The target is ThiS, a small sulfur-carrier protein of thiamine biosynthesis, here from Bacteroidales. The binder is an antibody Fv, a heavy-chain and a light-chain variable domain. Structures and binding effects alike are computed here, not measured.

The site poses a mixed chemical problem. Strand residues Ile32, Ala33, Ala35, Val58 and Ile60 offer a greasy surface, with Met40 and Pro42 adding to it from a loop. Around them lie the positive charges of Lys39, Arg43 and Lys61, the polar Asn38, and backbone groups that can hydrogen-bond. A binder has to cover the first without neglecting the rest.

Target: MKVQVNNKEVEMTPASTLTQLAAQLELPVQGIAIAVNNKMIPRSEWEKFALQENDNLVVIKAACGG

Starting design: VH: EVKLVESGGGLVQPGGSLKLSCAASGISISGEYMSWVRQTPEKRLEWVAYISDDSSEIYYPDTVKGRFTISRDNAKNSLYLQMSSLRSEDTAMYYCARLAYHDDVIGAMDVWGAGTTVTVSS VL: DIQMTQSPSSLSASLGGKVTITCKASQDVDIYLAWYQHKPGKGPRLLIQYTSVYAPDIPSRFTGSGSGRDYSFSISNLEPEDIAIYYCLQFEKGFTFGGGTQLEIK

This is the structural model for those sequences.
Amino acid sequence: MKVQVNNKEVEMTPASTLTQLAAQLELPVQGIAIAVNNKMIPRSEWEKFALQENDNLVVIKAACGG
Amino acid sequence: EVKLVESGGGLVQPGGSLKLSCAASGISISGEYMSWVRQTPEKRLEWVAYISDDSSEIYYPDTVKGRFTISRDNAKNSLYLQMSSLRSEDTAMYYCARLAYHDDVIGAMDVWGAGTTVTVSS
Amino acid sequence: DIQMTQSPSSLSASLGGKVTITCKASQDVDIYLAWYQHKPGKGPRLLIQYTSVYAPDIPSRFTGSGSGRDYSFSISNLEPEDIAIYYCLQFEKGFTFGGGTQLEIK
Repeated sequence: MKVQVNNKEVEMTPASTLTQLAAQLELPVQGIAIAVNNKMIPRSEWEKFALQENDNLVVIKAACGG
Repeated sequence: EVKLVESGGGLVQPGGSLKLSCAASGISISGEYMSWVRQTPEKRLEWVAYISDDSSEIYYPDTVKGRFTISRDNAKNSLYLQMSSLRSEDTAMYYCARLAYHDDVIGAMDVWGAGTTVTVSS
Repeated sequence: DIQMTQSPSSLSASLGGKVTITCKASQDVDIYLAWYQHKPGKGPRLLIQYTSVYAPDIPSRFTGSGSGRDYSFSISNLEPEDIAIYYCLQFEKGFTFGGGTQLEIK
């Protein structure tokens, strides 16, 4: 299964969740938000959010350097 | 439900002072990052002040730095803008706004009031 | 300071049509680009943040895209309620609004 993360292709096991994607990408446990197909997905929903083929993900980090 | 209501606008002479208030309802501002934005008569939007949830980070653009002071009173659920040394170019509709907050990430301003008008004129 | 150049300053389109508005930043603003709708007597309404991420309850006929310094915003299936001024905002470093685009519908 292939998804896009910040315009880069990522291979995932079928039926992977957002939590599993975050673990595979080694994302920080705080200061990260994720949108899927143009919609923000709250962290409380990541465990149950199943990814689908060609989903478009945007990983959002806290802006640095004010 | 969530509402921001600005007040304190009015007519003031150049060199004068005015204090704007923003009362929040439907949400506590104590965990929120807040801002003031103004719209000029030419319909330009200009950010004028930013304050963190605990007031530890406060920023102004150079156009108002030294003349405007943003503050908050979390117990009264209110945000303030003290304006002094007012100039004709400060004439605008002033909006109170909350910054979006998602999973410890601060976003754009997502909740706005309807504004209060400040007119600086002789 | 980051400058935002928004184009066009005004435009007119037919109901059911599509329009595109652009913003160009003076330097790279990454994903930290938002789009607002502003109608008289109301505060601005956030439509899109992080270039392409919808604010709550925003219909999918509003779209945003872009990267680096060049950003686009489109409205498809235009409705009478879309008459407004539209603004981009960079929020990568400070806050800078584009000059605005007045949309009229014939």

Residues are numbered sequentially along each chain. In the starting model, heavy-chain Val105 sits against Gly31, Ile32, Ala33 and Lys61, while heavy-chain Asp103 meets Ala33 and Arg43 and its side chain hydrogen-bonds to the backbone of Arg43. Light-chain Ile31, Tyr32, Tyr50, Ser52, Val53 and Tyr54 cover the ground from Ile60 and Ala63 to Asn38 and Met40. This design is the first parent.

## Light-chain Y32F and Y54W

From what the model says, light-chain Y32F and Y54W together likely have no real effect on binding. In the parent, the Tyr32 side chain hydrogen-bonds to the backbone of Lys61 and touches Ala63; Phe32, lacking the hydroxyl, keeps only Ala63. Trp54 retains Tyr54's backbone pairing with Asn38 and extends its contact to Lys39. A loss and a gain may offset each other, but the pair cannot be separated. The parent stays.

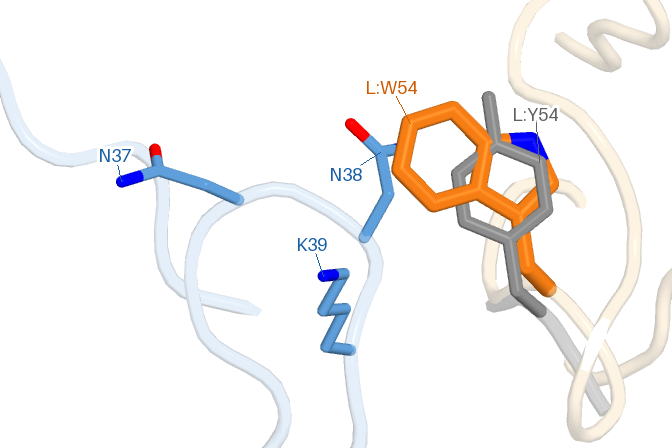
Light-chain Y54W near target Asn37, Asn38 and Lys39, with the old side chain in gray, the new one in orange and the target's residues in blue. Only one of the repeated predictions is pictured each time, with dashes for its possible hydrogen bonds; the text goes by what most predictions agree on, which may be fewer bonds.

## Heavy-chain H102V and light-chain V53I

Binding with heavy-chain H102V and light-chain V53I is predicted to improve. Val102 still rests on Met40, as His102 did. Val53 touches Ala35 and Met40; Ile53, one carbon larger, also reaches Asn38 and Lys39. The added apolar contact plausibly helps, though the two swaps are not tested apart. Both carry forward into the new parent.

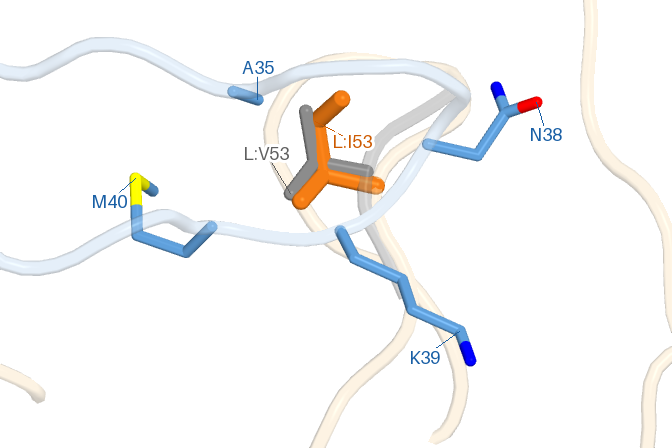
Light-chain V53I beside target Ala35, Asn38, Lys39 and Met40.

## Heavy-chain L99Q and light-chain G94L

With heavy-chain L99Q and light-chain G94L, binding comes out stronger than for the parent, by the model's estimate. The contacts do not say why. Residue 99 makes no lasting contact with the target as either Leu or Gln, and Leu94 gives up the backbone-to-backbone hydrogen bond that Gly94 forms with Gly66. Credit cannot be divided between the swaps. This mutant becomes the parent.

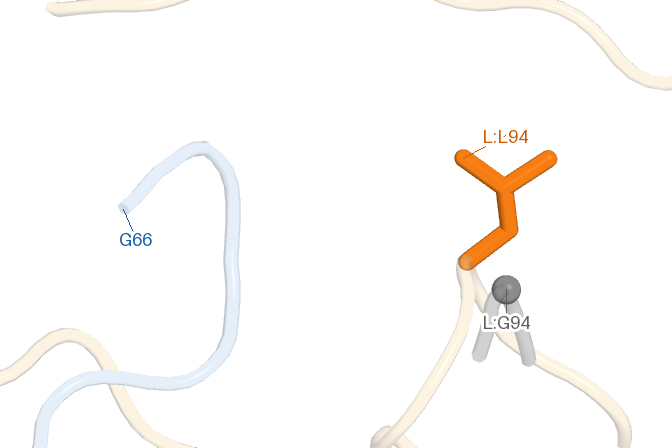
Light-chain G94L near target Gly66.

## Heavy-chain I58T

Heavy-chain I58T is predicted to have no appreciable effect on binding. The swap trades an apolar side chain for a smaller one with a hydroxyl, but neither Ile58 nor Thr58 holds a contact with the target. A neutral result is what one might expect of a position so placed. The parent is unchanged.

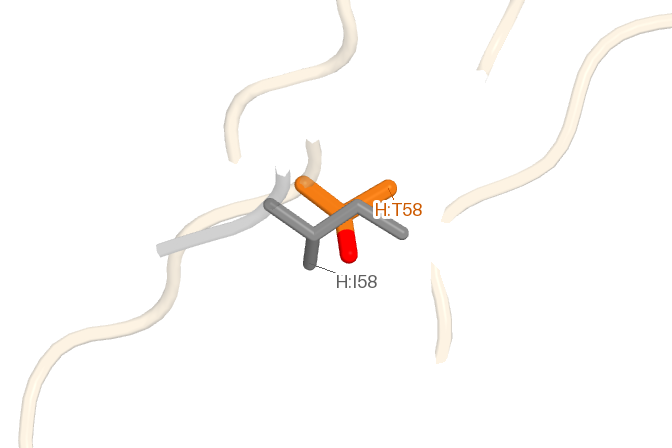
Heavy-chain I58T, with no target residue close enough to be drawn.

## Heavy-chain Y59R

It is heavy-chain Y59R whose consequences for binding are reported here: binding is predicted to worsen. Neither Tyr59 nor Arg59 keeps a lasting contact with the target, and the one recorded change is a gain, with heavy-chain Tyr50 now touching Gly66. The contacts therefore leave the loss unexplained. Tyr59 stays in the parent.

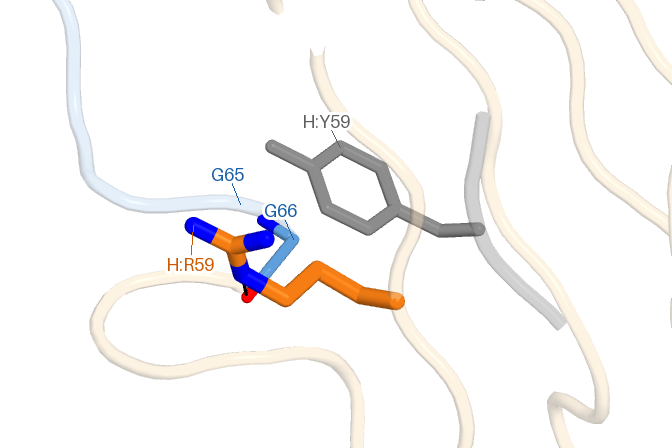
Heavy-chain Y59R near target Gly65 and Gly66.

## Heavy-chain Y59L and light-chain Y32V

The pair heavy-chain Y59L and light-chain Y32V is predicted to be unfavorable for binding. Residue 59 again has no lasting contact before or after. At light-chain 32, Val loses both the hydrogen bond to the Lys61 backbone and the contact with Ala63. Nearby, heavy-chain Val105 leaves Lys61, light-chain Ile31 leaves Ile60, and light-chain Ile53 leaves Asn38. Valine's small, apolar side chain may be too little to replace tyrosine, but Y59L could contribute too. The parent stands.

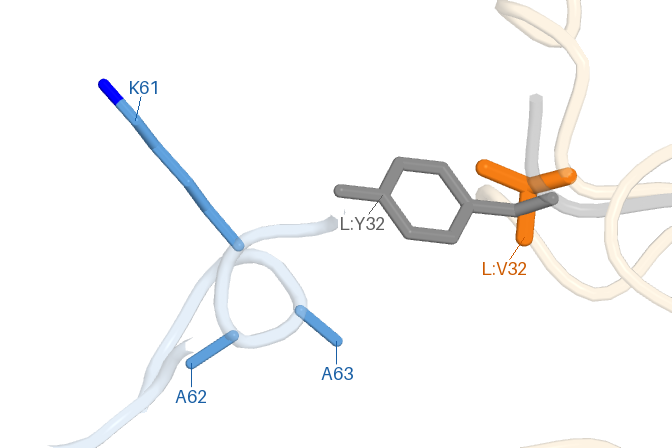
Light-chain Y32V near target Lys61, Ala62 and Ala63.

## Light-chain Y32I and Y54E

From what the model says, light-chain Y32I and Y54E together likely diminish binding. Ile32 cannot make tyrosine's side-chain hydrogen bond to Lys61 and only grazes Ala63. Glu54 keeps the backbone pairing with Asn38 but loses the side-chain contact there, and neighboring Ser52 loses its hydrogen bonds to Asn38. Ile53 gains Ile60 as Ile31 gives it up. Loss of aromatic surface at both positions is a plausible cause, with neither swap isolated. The parent is kept.

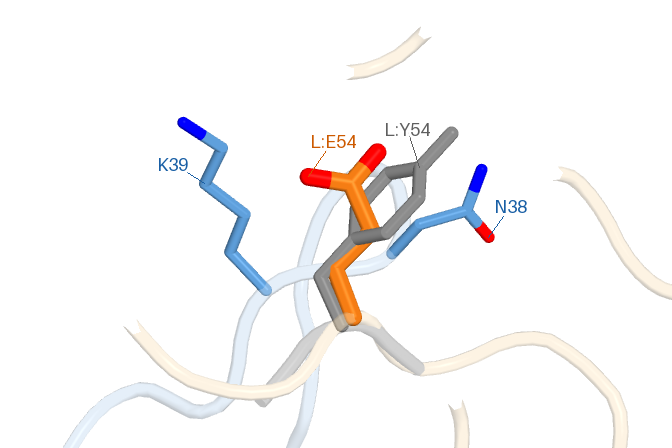
Light-chain Y54E near target Asn38 and Lys39.

## Heavy-chain Y50F and light-chain I53L

Binding with heavy-chain Y50F and light-chain I53L is predicted to worsen greatly. Tyr50 has only a marginal contact with Cys64, which Phe50 loses. Leu53 is the same size as Ile53 but differently branched; it keeps Ala35 and Asn38 and loses Lys39 and Met40. Ser52 also drops its hydrogen bonds to Asn38. The shape of the side chain at 53 may matter, but the paired swap leaves this open. Neither change is carried forward.

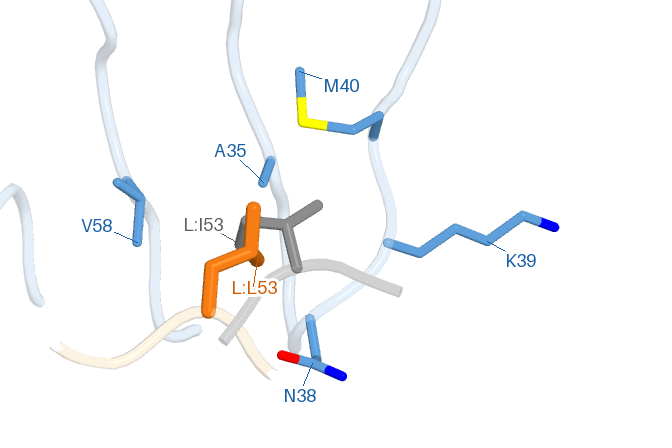
Light-chain I53L among target Ala35, Asn38, Lys39, Met40 and Val58.

## Heavy-chain E57D and D103K

With heavy-chain E57D and D103K, binding comes out far weaker than for the parent, according to the prediction. In the parent, Glu57 only brushes Gly65, whereas Asp103 touches Ala33, Pro42 and Arg43 and hydrogen-bonds through its side chain to Arg43's backbone. The model finds no reliable placement for the mutant, so its new contacts cannot be read. Putting lysine's positive charge near Arg43 is a likely problem, though E57D is changed as well. The parent remains.

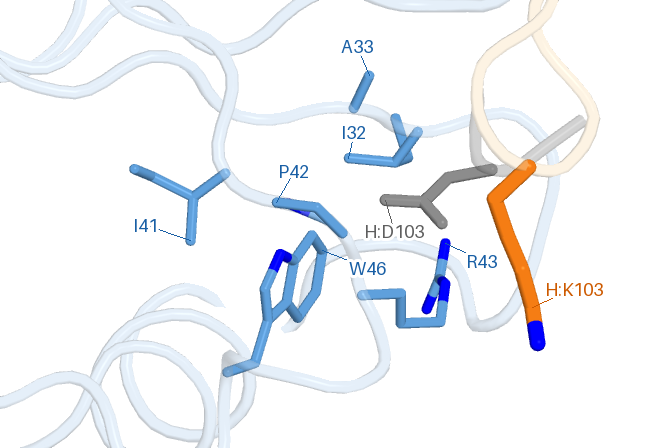
Heavy-chain D103K near target Ile32, Ala33, Ile41, Pro42, Arg43 and Trp46.

## Heavy-chain V105S

Heavy-chain V105S is predicted to weaken binding severely. In the parent, Val105 lies against Ile32, Ala33, Lys61 and Ala62. With Ser105 the modeled complex can no longer be placed with confidence. Since this swap stands alone, the loss belongs to it: a small polar side chain probably cannot replace valine's apolar contact. Val105 is retained.

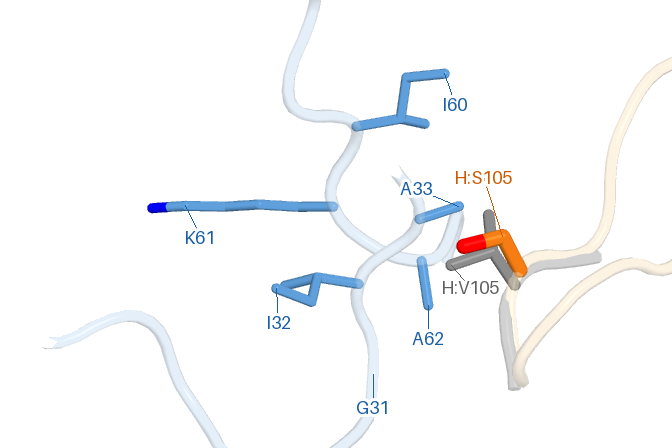
Heavy-chain V105S near target Gly31, Ile32, Ala33, Ile60, Lys61 and Ala62.

## Heavy-chain V105M and light-chain Y32W

It is heavy-chain V105M with light-chain Y32W whose consequences for binding are reported here: binding is predicted to worsen by a wide margin. Met105 keeps all of Val105's contacts and adds Ile60, so contact number is not the difficulty there. Trp32 loses the hydrogen bond to Lys61 and the contact with Ala63, while heavy-chain Asp103 leaves Ala33 and Pro42. Extra bulk may disturb the fit, but the two swaps cannot be told apart. The parent holds its place.

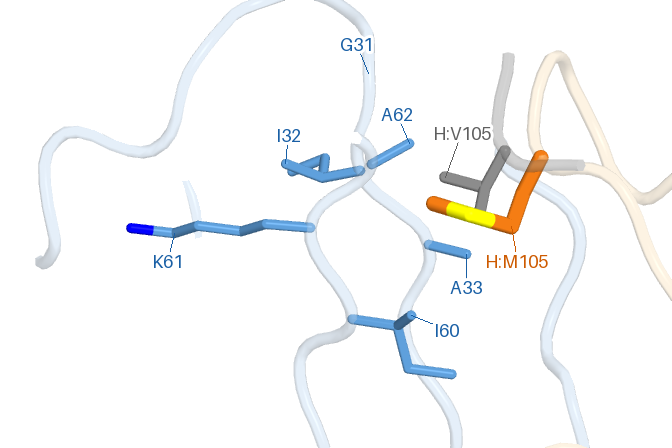
Heavy-chain V105M near target Gly31, Ile32, Ala33, Ile60, Lys61 and Ala62.

## Light-chain I31L and I53D

The pair light-chain I31L and I53D is predicted to be highly unfavorable for binding. The parent has Ile31 on Ile60, and Ile53 across Ala35, Asn38, Lys39 and Met40. The mutant yields no dependable pose, so its contacts are unknown. A charged aspartate set against Ala35 and Met40 is a reasonable suspect, but this pair does not isolate it. The parent is unchanged.

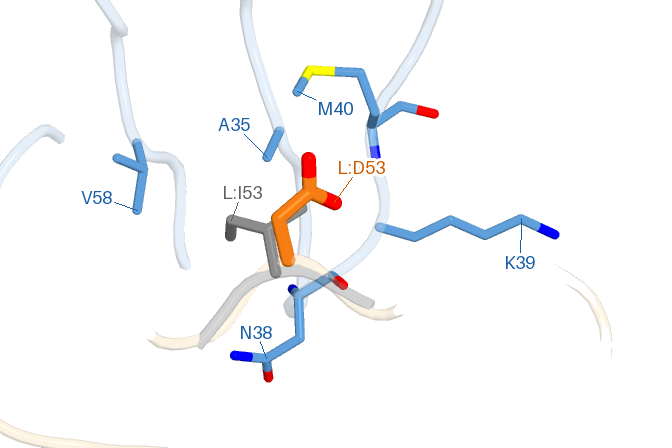
Light-chain I53D, laid onto the earlier design's pose, near target Ala35, Asn38, Lys39, Met40 and Val58.

## Heavy-chain Y101E

From what the model says, heavy-chain Y101E likely enhances binding. Neither Tyr101 nor Glu101 keeps a contact with the target. Around it the changes are mixed: Val105 gains Gly31 but loses Lys61, and Asp103 loses Ala33. These contacts do not account for the gain, although the swap, made alone, earns it. Glu101 enters the new parent.

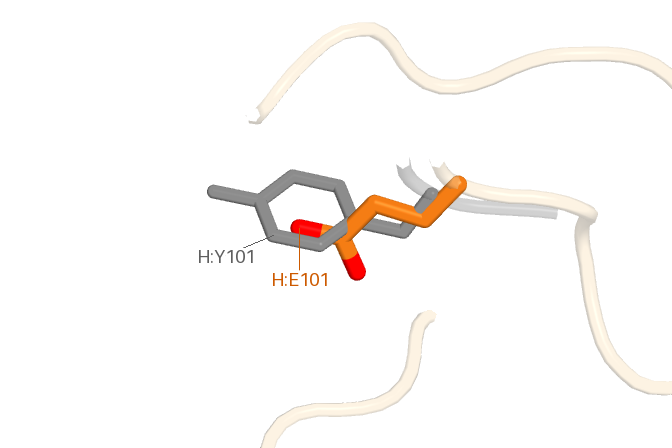
Heavy-chain Y101E, with no target residue close enough to be drawn.

## Heavy-chain D103L and light-chain I53V

Binding with heavy-chain D103L and light-chain I53V is predicted to worsen markedly. Leu103 touches Ala33 and Arg43 but has no polar group to hydrogen-bond to the Arg43 backbone, and it loses Pro42. Val53 exchanges Asn38, Lys39 and Met40 for Val58, keeping Ala35. Both changes remove something the parent has, so the loss may come from either or both. The parent stays.

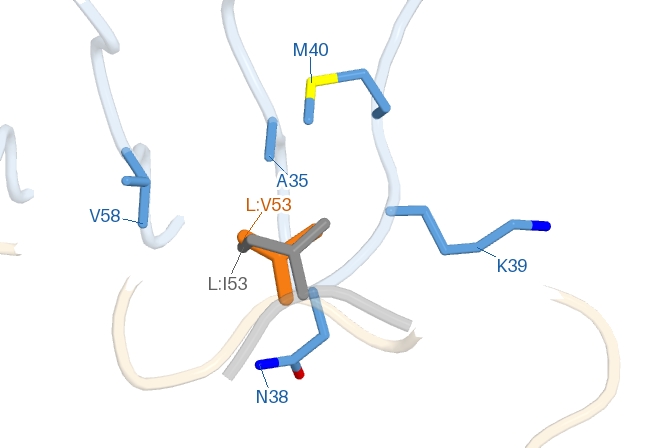
Light-chain I53V among target Ala35, Asn38, Lys39, Met40 and Val58.

## Light-chain Y32T and F91L

With light-chain Y32T and F91L, binding comes out much weaker than for the parent, in the model's ranking. Thr32 loses both the hydrogen bond to Lys61 and the contact with Ala63. Leu91 does settle on Ala63, which Phe91 only skims, while Ile53 lets go of Asn38 and Lys39. The small Thr32 probably leaves tyrosine's surface uncovered, but F91L is not excluded as a cause. Neither swap is kept.

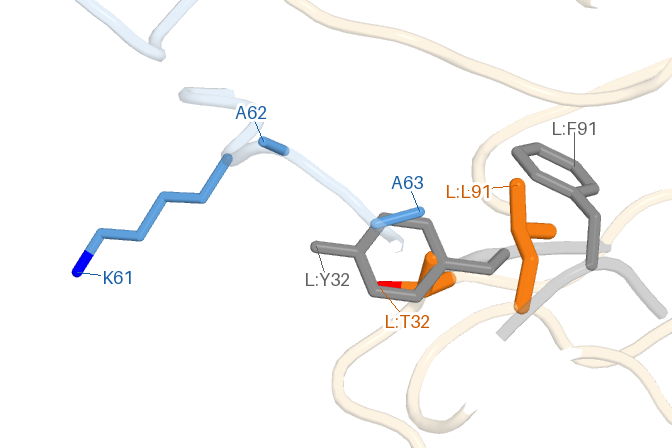
Light-chain Y32T and F91L near target Lys61, Ala62 and Ala63.

## Light-chain I53Y

Light-chain I53Y is predicted to weaken binding strongly. Ile53 touches Ala35, Asn38, Lys39 and Met40; with Tyr53 the model reaches no convincing pose. The swap is alone, so the loss is its own. Tyrosine is larger and carries a hydroxyl, and probably does not fit where isoleucine does. Ile53 remains.

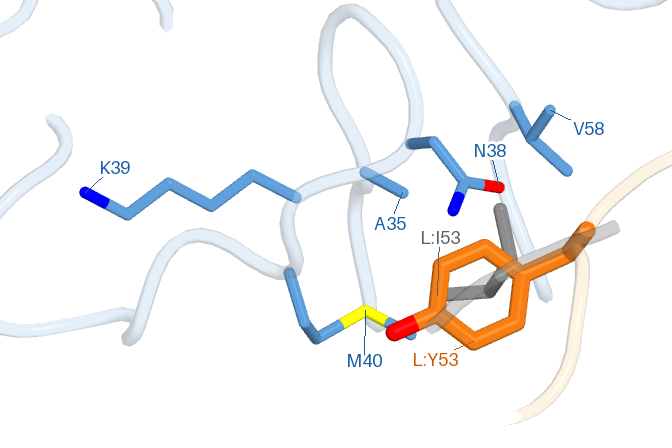
Light-chain I53Y among target Ala35, Asn38, Lys39, Met40 and Val58.

## Light-chain I53D

It is light-chain I53D, now by itself, whose consequences for binding are reported here: binding is predicted to worsen drastically. Once more no trustworthy pose emerges. Aspartate gives up isoleucine's apolar surface and brings a charge to Ala35 and Met40, which nearby Lys39 evidently does not offset in the model. The parent is unchanged.

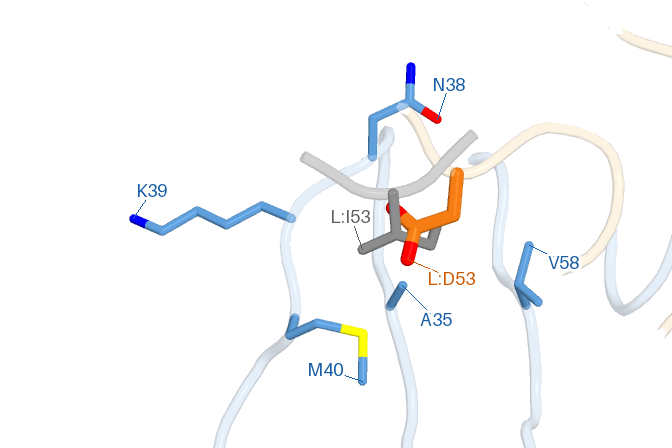
Light-chain I53D among target Ala35, Asn38, Lys39, Met40 and Val58.

## The design that remains

The best design is the parent that took in heavy-chain Y101E. It carries heavy-chain L99Q, Y101E and H102V with light-chain V53I and G94L, and is predicted to bind far better than the start. Its modeled interface is held with moderate confidence.

Final design: VH: EVKLVESGGGLVQPGGSLKLSCAASGISISGEYMSWVRQTPEKRLEWVAYISDDSSEIYYPDTVKGRFTISRDNAKNSLYLQMSSLRSEDTAMYYCARQAEVDDVIGAMDVWGAGTTVTVSS VL: DIQMTQSPSSLSASLGGKVTITCKASQDVDIYLAWYQHKPGKGPRLLIQYTSIYAPDIPSRFTGSGSGRDYSFSISNLEPEDIAIYYCLQFEKLFTFGGGTQLEIK

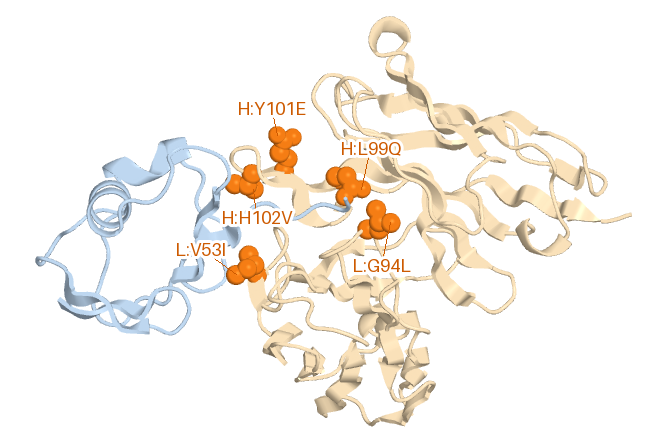
The whole final complex, with the target in pale blue, the binder in pale orange, and the side chains that differ from the start as orange spheres.

## What this target wants from a binder

The predictions favor an apolar side chain of the right size at two positions. At light-chain 53, isoleucine is preferred: Asp and Tyr each fail alone, and Leu and Val do poorly in pairs. At heavy-chain 105, valine is preferred: Ser fails alone, and Met does poorly beside Y32W.

Heavy-chain 103 appears to want aspartate, near Arg43; Lys and Leu both rank far worse, though always with a second swap. Light-chain 32 favors tyrosine. Phe is tolerated alongside Y54W, while Val, Ile, Thr and Trp all appear in weaker pairs. Light-chain 54 seems to suit an aromatic residue, again on paired evidence, and the backbone bond from light-chain Ser52 to Asn38 is worth preserving.

Positions without direct contact still count. Heavy-chain Y101E helps and Y59R hurts, each alone and neither explained by contacts, while I58T changes little. The predictions advise against putting charge or excess bulk at light-chain 53, a small polar residue at heavy-chain 105, or a positive charge at heavy-chain 103.